# Designing a minibinder for the CWC27 cyclophilin domain

How can a small helical protein grip a surface where oily side chains lie among charges and exposed backbone? Covering hydrophobic groups is favorable, but polar groups stripped of water need new partners. Here that surface belongs to the cyclophilin-type domain of bovine spliceosome-associated protein CWC27 homolog.

Target sequence: TNGKVLLKTTAGDIDIELWSKEAPKACRNFIQLCLEAYYDNTIFHRVVPGFIVQGGDPTGTGTGGESIYGVPFKDEFHSRLRFNRRGLVAMANAGPHDNGSQFFFTLGRADELNNKHTIFGKVTGDTVYNMLRLTEVDIDDEERPRNSHKIRSCEV

Starting 67-residue binder: MTEEELDALERAFRARDAERAQAQIEALARGDRRLARQLQPQKGEYLILIYIESMRERLREEREAAR

Structure prediction before any mutation:
Amino acid sequence: TNGKVLLKTTAGDIDIELWSKEAPKACRNFIQLCLEAYYDNTIFHRVVPGFIVQGGDPTGTGTGGESIYGVPFKDEFHSRLRFNRRGLVAMANAGPHDNGSQFFFTLGRADELNNKHTIFGKVTGDTVYNMLRLTEVDIDDEERPRNSHKIRSCEV
Amino acid sequence: MTEEELDALERAFRARDAERAQAQIEALARGDRRLARQLQPQKGEYLILIYIESMRERLREEREAAR
Repeated sequence: TNGKVLLKTTAGDIDIELWSKEAPKACRNFIQLCLEAYYDNTIFHRVVPGFIVQGGDPTGTGTGGESIYGVPFKDEFHSRLRFNRRGLVAMANAGPHDNGSQFFFTLGRADELNNKHTIFGKVTGDTVYNMLRLTEVDIDDEERPRNSHKIRSCEV
Repeated sequence: MTEEELDALERAFRARDAERAQAQIEALARGDRRLARQLQPQKGEYLILIYIESMRERLREEREAAR
């Protein structure tokens, strides 16, 4: 492992271990955005219970967010990194090589996502329970929380 | 989750996606580039469809196992 980020959220702290060797561009992007306070006060705007919780869009709409590279960046798939458990951290996208700032946590096994989303880390320790708390909200018919949790700040 | 609930979830998603897409086409036709950009698909929008199909497969497997 090659780095750690602490997300201080309204649902509690979430410790993330990054896999910089396997996903170097995604990890660098995530770390730098955290250092720039880019994620501060961003909401977890989409929750699909039992599947994923998604955030990292400063606009809160699901269409926003930019990478540190100024353009969408390439996917970084690795044969040993599979969507085989909850607590994985991955980049959201709207197609191939479309990584910006948005990311999600898995809430269980999701093999359907293999080779479609870059996995770049995992939630560690008992903070996985704080990650699950992000889903304890009322959710509308568009998978949006009615009262969303948010990232207060990040520590690298 | 039941088959009926999964069907309803898919219908809701497809209906709102069609509305977004039609609105974007209309904005482009008017030359309203700002609105057309705002009406792009969300990141990860299609993840719900992948999830729905995975859940359907699980339900089919459960039915066969219960023989």

All structures and shifts in binding described here are computed, not measured. Each design is built on and compared with the baseline, the best design so far.

## Lys43Val + Leu47Trp

The starting binder has no reliable placement on the target, so its contacts are unknown. What happens with valine at loop position 43 and tryptophan at 47 in helix 3?

Predicted binding is reduced, and both changes are dropped. Placement stays uncertain, so contacts cannot explain the loss.

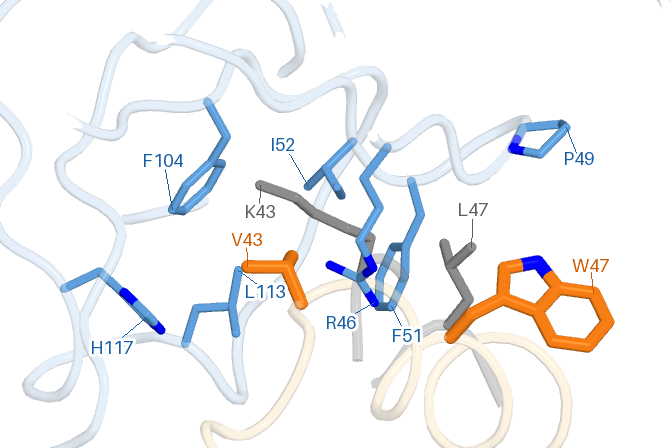
Lys43Val + Leu47Trp, with the old binder overlaid on the new pose: old side chains gray, new ones orange, and target residues, including Phe51 and Phe104, blue. Each close-up shows one of several predicted models, with close polar atoms joined by dashes; some don't hold up in repeat predictions, and the text doesn't count them.

## Gly44Pro + Glu53Arg + Ser54Val

What about a rigid proline in the loop, with a charge reversal and a lost hydroxyl in helix 3?

This is a poorer predicted binder and is discarded. It remains unplaced, and no single change can be blamed.

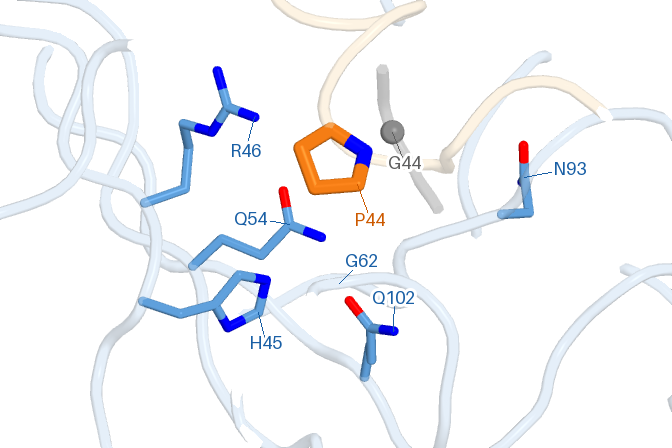
Gly44Pro with target Arg46, Gln54 and Asn93.

## Ser54Thr

Does it matter if binder Ser54, in helix 3, gains a methyl group?

Predicted binding is essentially unchanged, still without a dependable docking position. The baseline stands.

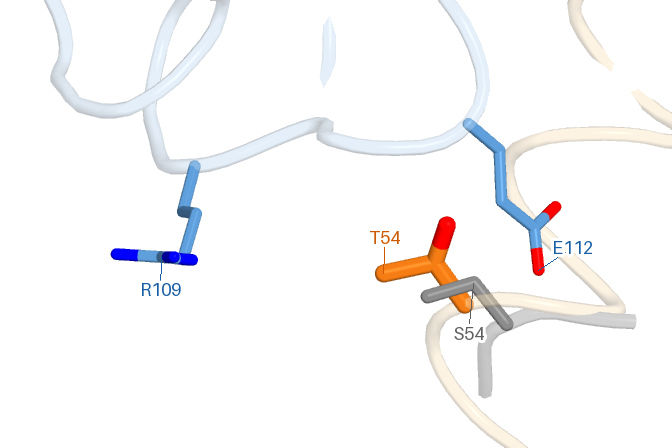
Ser54Thr with target Arg109 and Glu112.

## Ile50Ala

What if binder Ile50, a helical turn away, shrinks to alanine?

There is no clear predicted gain or loss, so isoleucine stays. An unplaced binder reveals little about this position's needs.

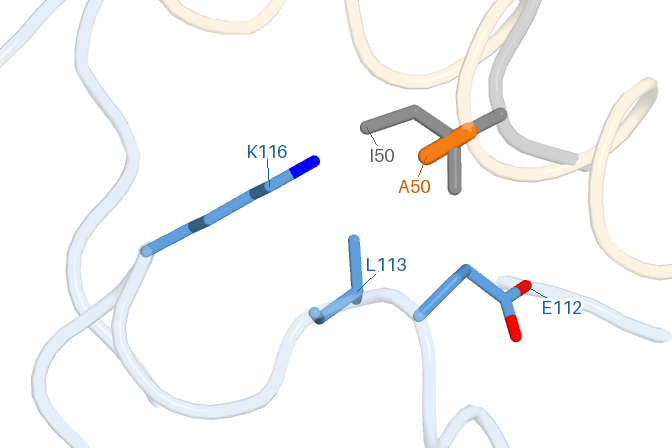
Ile50Ala with target Glu112, Leu113 and Lys116.

## Leu47Met

How does unbranched methionine compare with binder Leu47, whose contacts are unknown?

It brings a predicted gain and becomes the baseline. The binder now has a well-defined position, with Met47 against target Phe51, Phe104, Leu113 and His117. A flexible chain probably fits this largely hydrophobic pocket better than forked leucine.

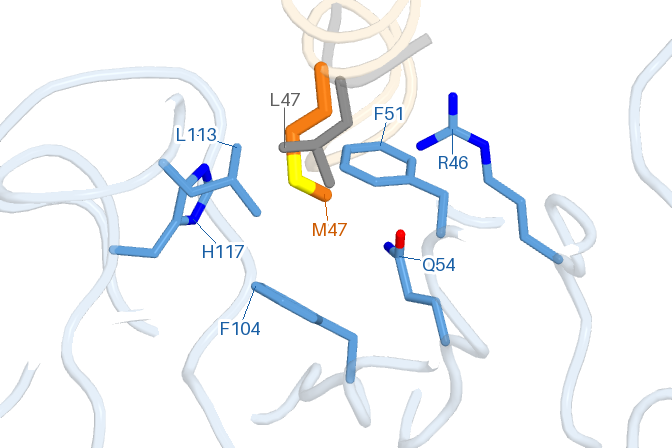
Leu47Met with target Phe51, Phe104, Leu113 and His117.

## Arg16His + Lys43Ser + Tyr51Phe

Binder Arg16, in helix 1, lies near the target's like-charged Arg46 but pairs with its Glu143 and hydrogen-bonds to its Asp141 backbone. Binder Lys43 forms a salt bridge with target Asp98, while binder Tyr51 rests on target Phe51. What follows from replacing all three?

The predicted loss is large, and the design is rejected. Its placement becomes uncertain, plausibly because shorter side chains cannot keep the salt bridges, though the three effects are inseparable.

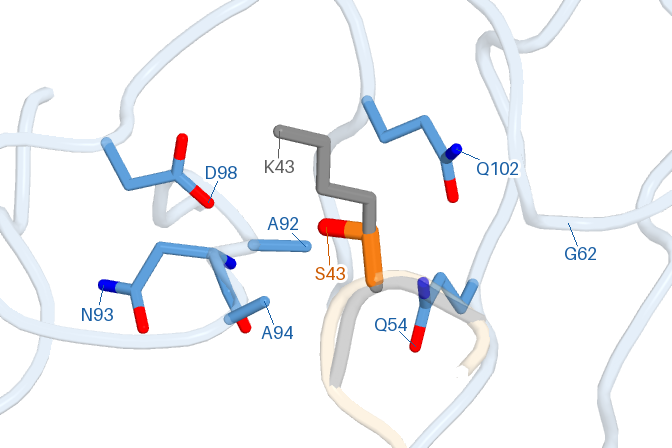
Lys43Ser with target Asn93, Asp98 and Gln102.

## Gln42Leu + Lys43Phe

In the binder's loop, Gln42 touches target Gly62, and Lys43 supplements its salt bridge with backbone hydrogen bonds to target Gln54 and Gly62. How do hydrophobic replacements fare?

Predicted binding is greatly reduced, with no reliable docking, and the baseline holds. This polar region may suit oily side chains poorly. Both large losses remove Lys43, which suggests its importance without isolating it.

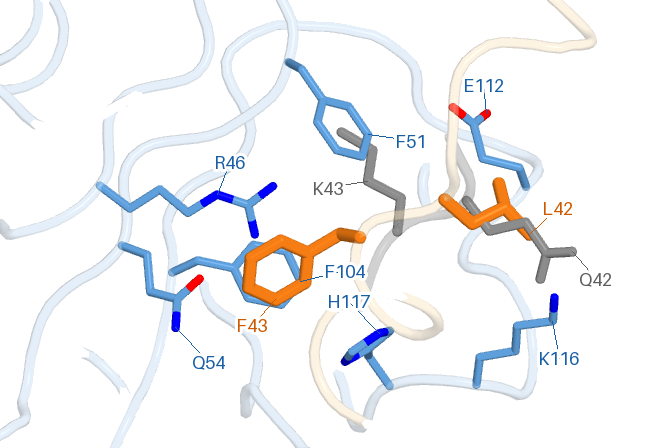
Gln42Leu + Lys43Phe, with the old binder overlaid on the new pose, beside target Arg46, Phe51 and His117.

## Ile50Leu

Binder Ile50 lies against target Glu112 and Lys116. Does moving its branch one carbon outward matter?

Yes: this is a far better predicted binder and the new baseline. Leu50 touches the same residues, so its partners do not explain the gain. Leucine may fit their aliphatic stems better, or help through its greater preference for helices.

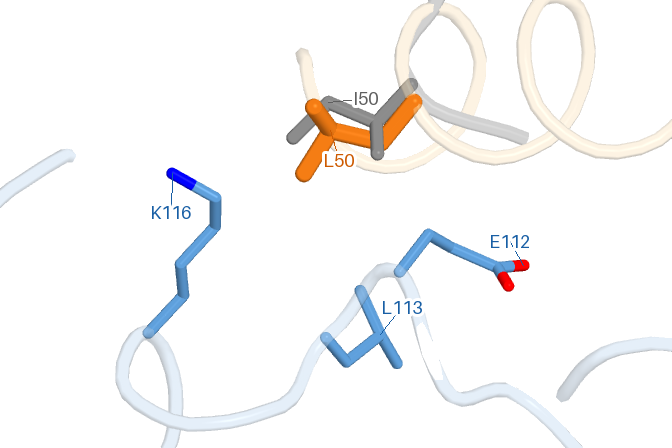
Ile50Leu with target Glu112, Leu113 and Lys116.

## Tyr46Glu

Binder Tyr46, in helix 3, has no consistent target partner. What does an acid do here?

Predicted binding stays about level, and tyrosine is retained. Glu46 also finds no lasting partner. Elsewhere, binder Met47 gains contact with target Ile52, while binder Gln40 leaves target Thr63.

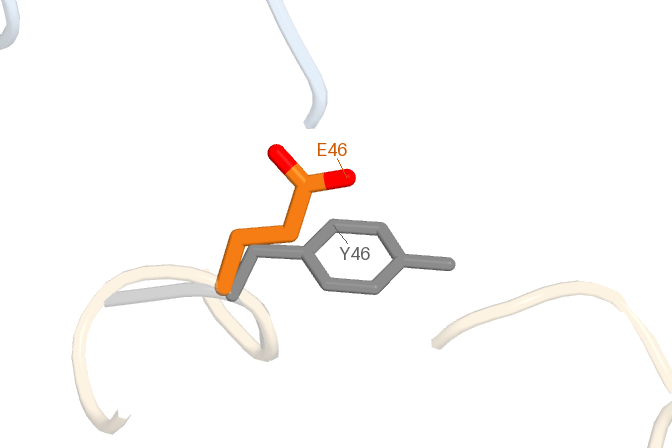
Tyr46Glu, with no target residue close enough to draw.

## Leu9Phe + Asp17Leu + Arg67Gln

The binder's Leu9 and Asp17, in helix 1, and its terminal Arg67 make no persistent target contacts. What comes of changing them together?

A slight predicted gain carries all three forward. Only Phe9 reaches the target, grazing its Glu143. Hydrogen bonds to target Arg46 also shift from binder Gly44 and Glu45 to Gln42 and Lys43. The source of the gain is unclear.

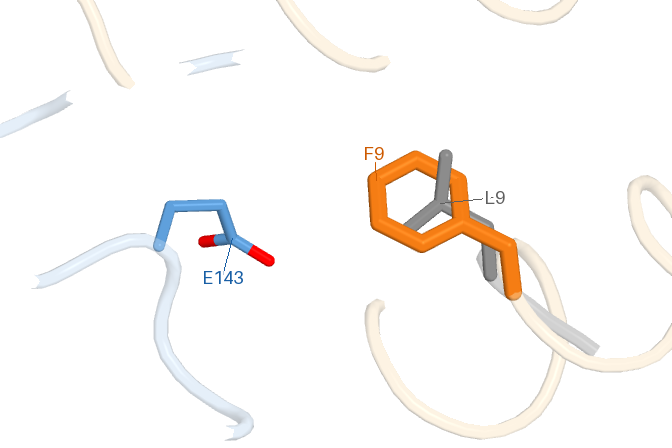
Leu9Phe with target Glu143.

## Ala15Glu + Tyr46Glu

Neither binder Ala15, in helix 1, nor Tyr46 steadily touches the target. What if both become glutamate?

Predicted binding is slightly improved, and both join the baseline. Glu15 has no steady partner, but Glu46 now forms a salt bridge with target Lys116. That pairing may help, yet Tyr46Glu alone is neutral on the earlier baseline, so any benefit seems to depend on context.

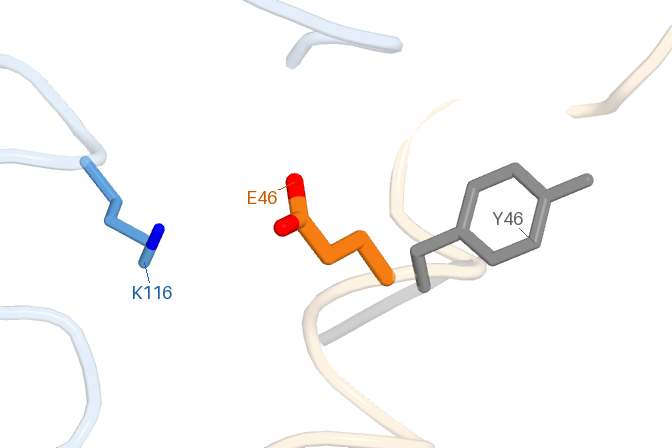
Tyr46Glu with target Lys116.

## Leu50Ile

Binder Leu50 sits against target Glu112 and Lys116. How does isoleucine compare in this newer background?

The reversal gives a predicted loss, so leucine remains. Ile50 keeps the same neighbors, but binder Glu46 loses its bridge to target Lys116. Branching close to the backbone may disturb the local fit.

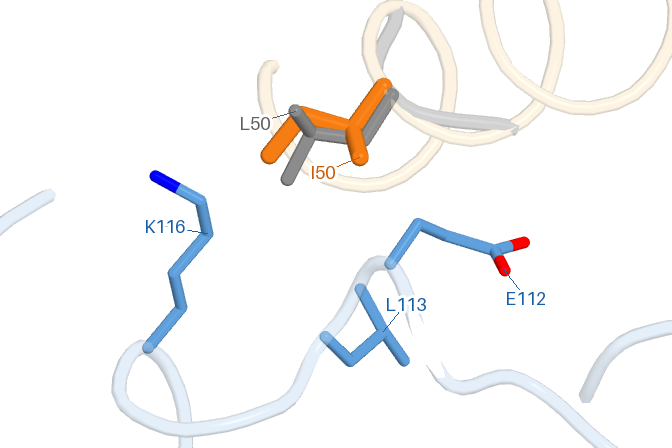
Leu50Ile with target Glu112, Leu113 and Lys116.

## Phe9Tyr + Gln42Lys + Met47Asn

Binder Phe9 leans on target Glu143, binder Gln42 hydrogen-bonds to target Arg46 and Thr61, and binder Met47 occupies the pocket. What do more polar replacements bring?

Predicted binding is roughly unchanged, and none is adopted. Tyr9 adds a hydrogen bond to target Glu143, whereas Lys42 loses glutamine's bonds. Asn47 still touches target Phe51 and Leu113 and hydrogen-bonds to target Arg46 and His117. New polar contacts may offset the lost interactions.

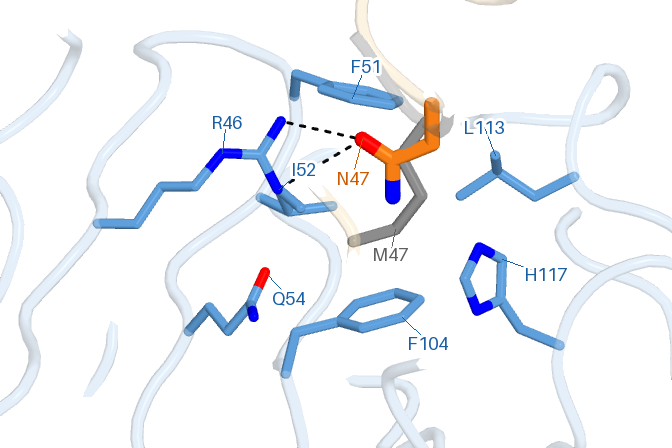
Met47Asn with target Arg46, Phe51, Leu113 and His117.

## Glu45His

Binder Glu45, in helix 3, only brushes target Arg46. What is the effect of histidine there?

It makes a poorer predicted binder, and glutamate is kept. His45 contacts that arginine just as lightly, while the bridge from binder Glu46 to target Lys116 disappears. Removing negative charge near an arginine may also cost some attraction.

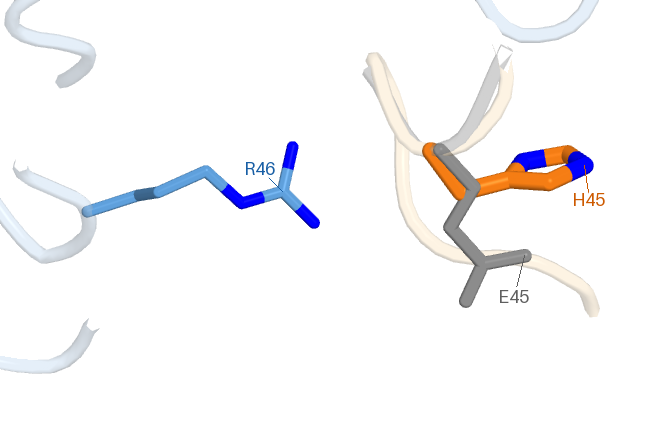
Glu45His with target Arg46.

## What does this target want from a binder?

The best design, a far better predicted binder than the start, carries Leu9Phe + Ala15Glu + Asp17Leu + Tyr46Glu + Leu47Met + Ile50Leu + Arg67Gln.

Its sequence: MTEEELDAFERAFRERLAERAQAQIEALARGDRRLARQLQPQKGEEMILLYIESMRERLREEREAAQ

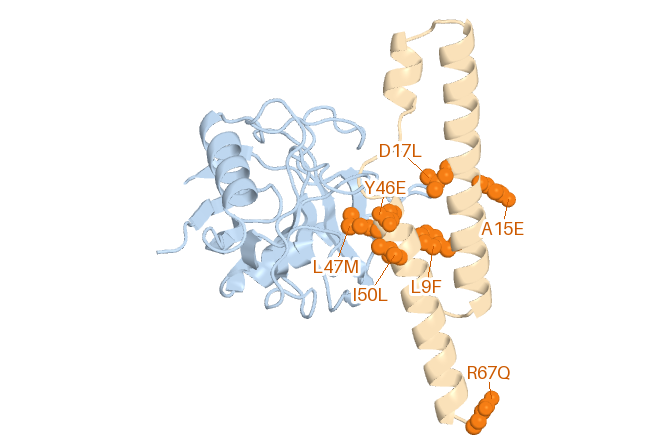
The final complex, with the target pale blue, the binder pale orange and side chains that differ from the start as orange spheres.

In binder helix 3, the predictions favor flexible methionine at 47 for the pocket and leucine at 50 against target Glu112 and Lys116. Asparagine at 47 appears tolerable alongside other changes. Binder Tyr51 extends the packing to target Val48 and Phe51.

Around this core, they favor a polar binder loop at 42–44 that hydrogen-bonds largely through its backbone, plus complementary charges: Lys43 for target Asp98, Arg16 for target Glu143, Glu45 near target Arg46 and, more tentatively, Glu46 for target Lys116. They argue against leucine at 47, isoleucine at 50, histidine at 45, and combinations that remove Lys43 or make the loop oily.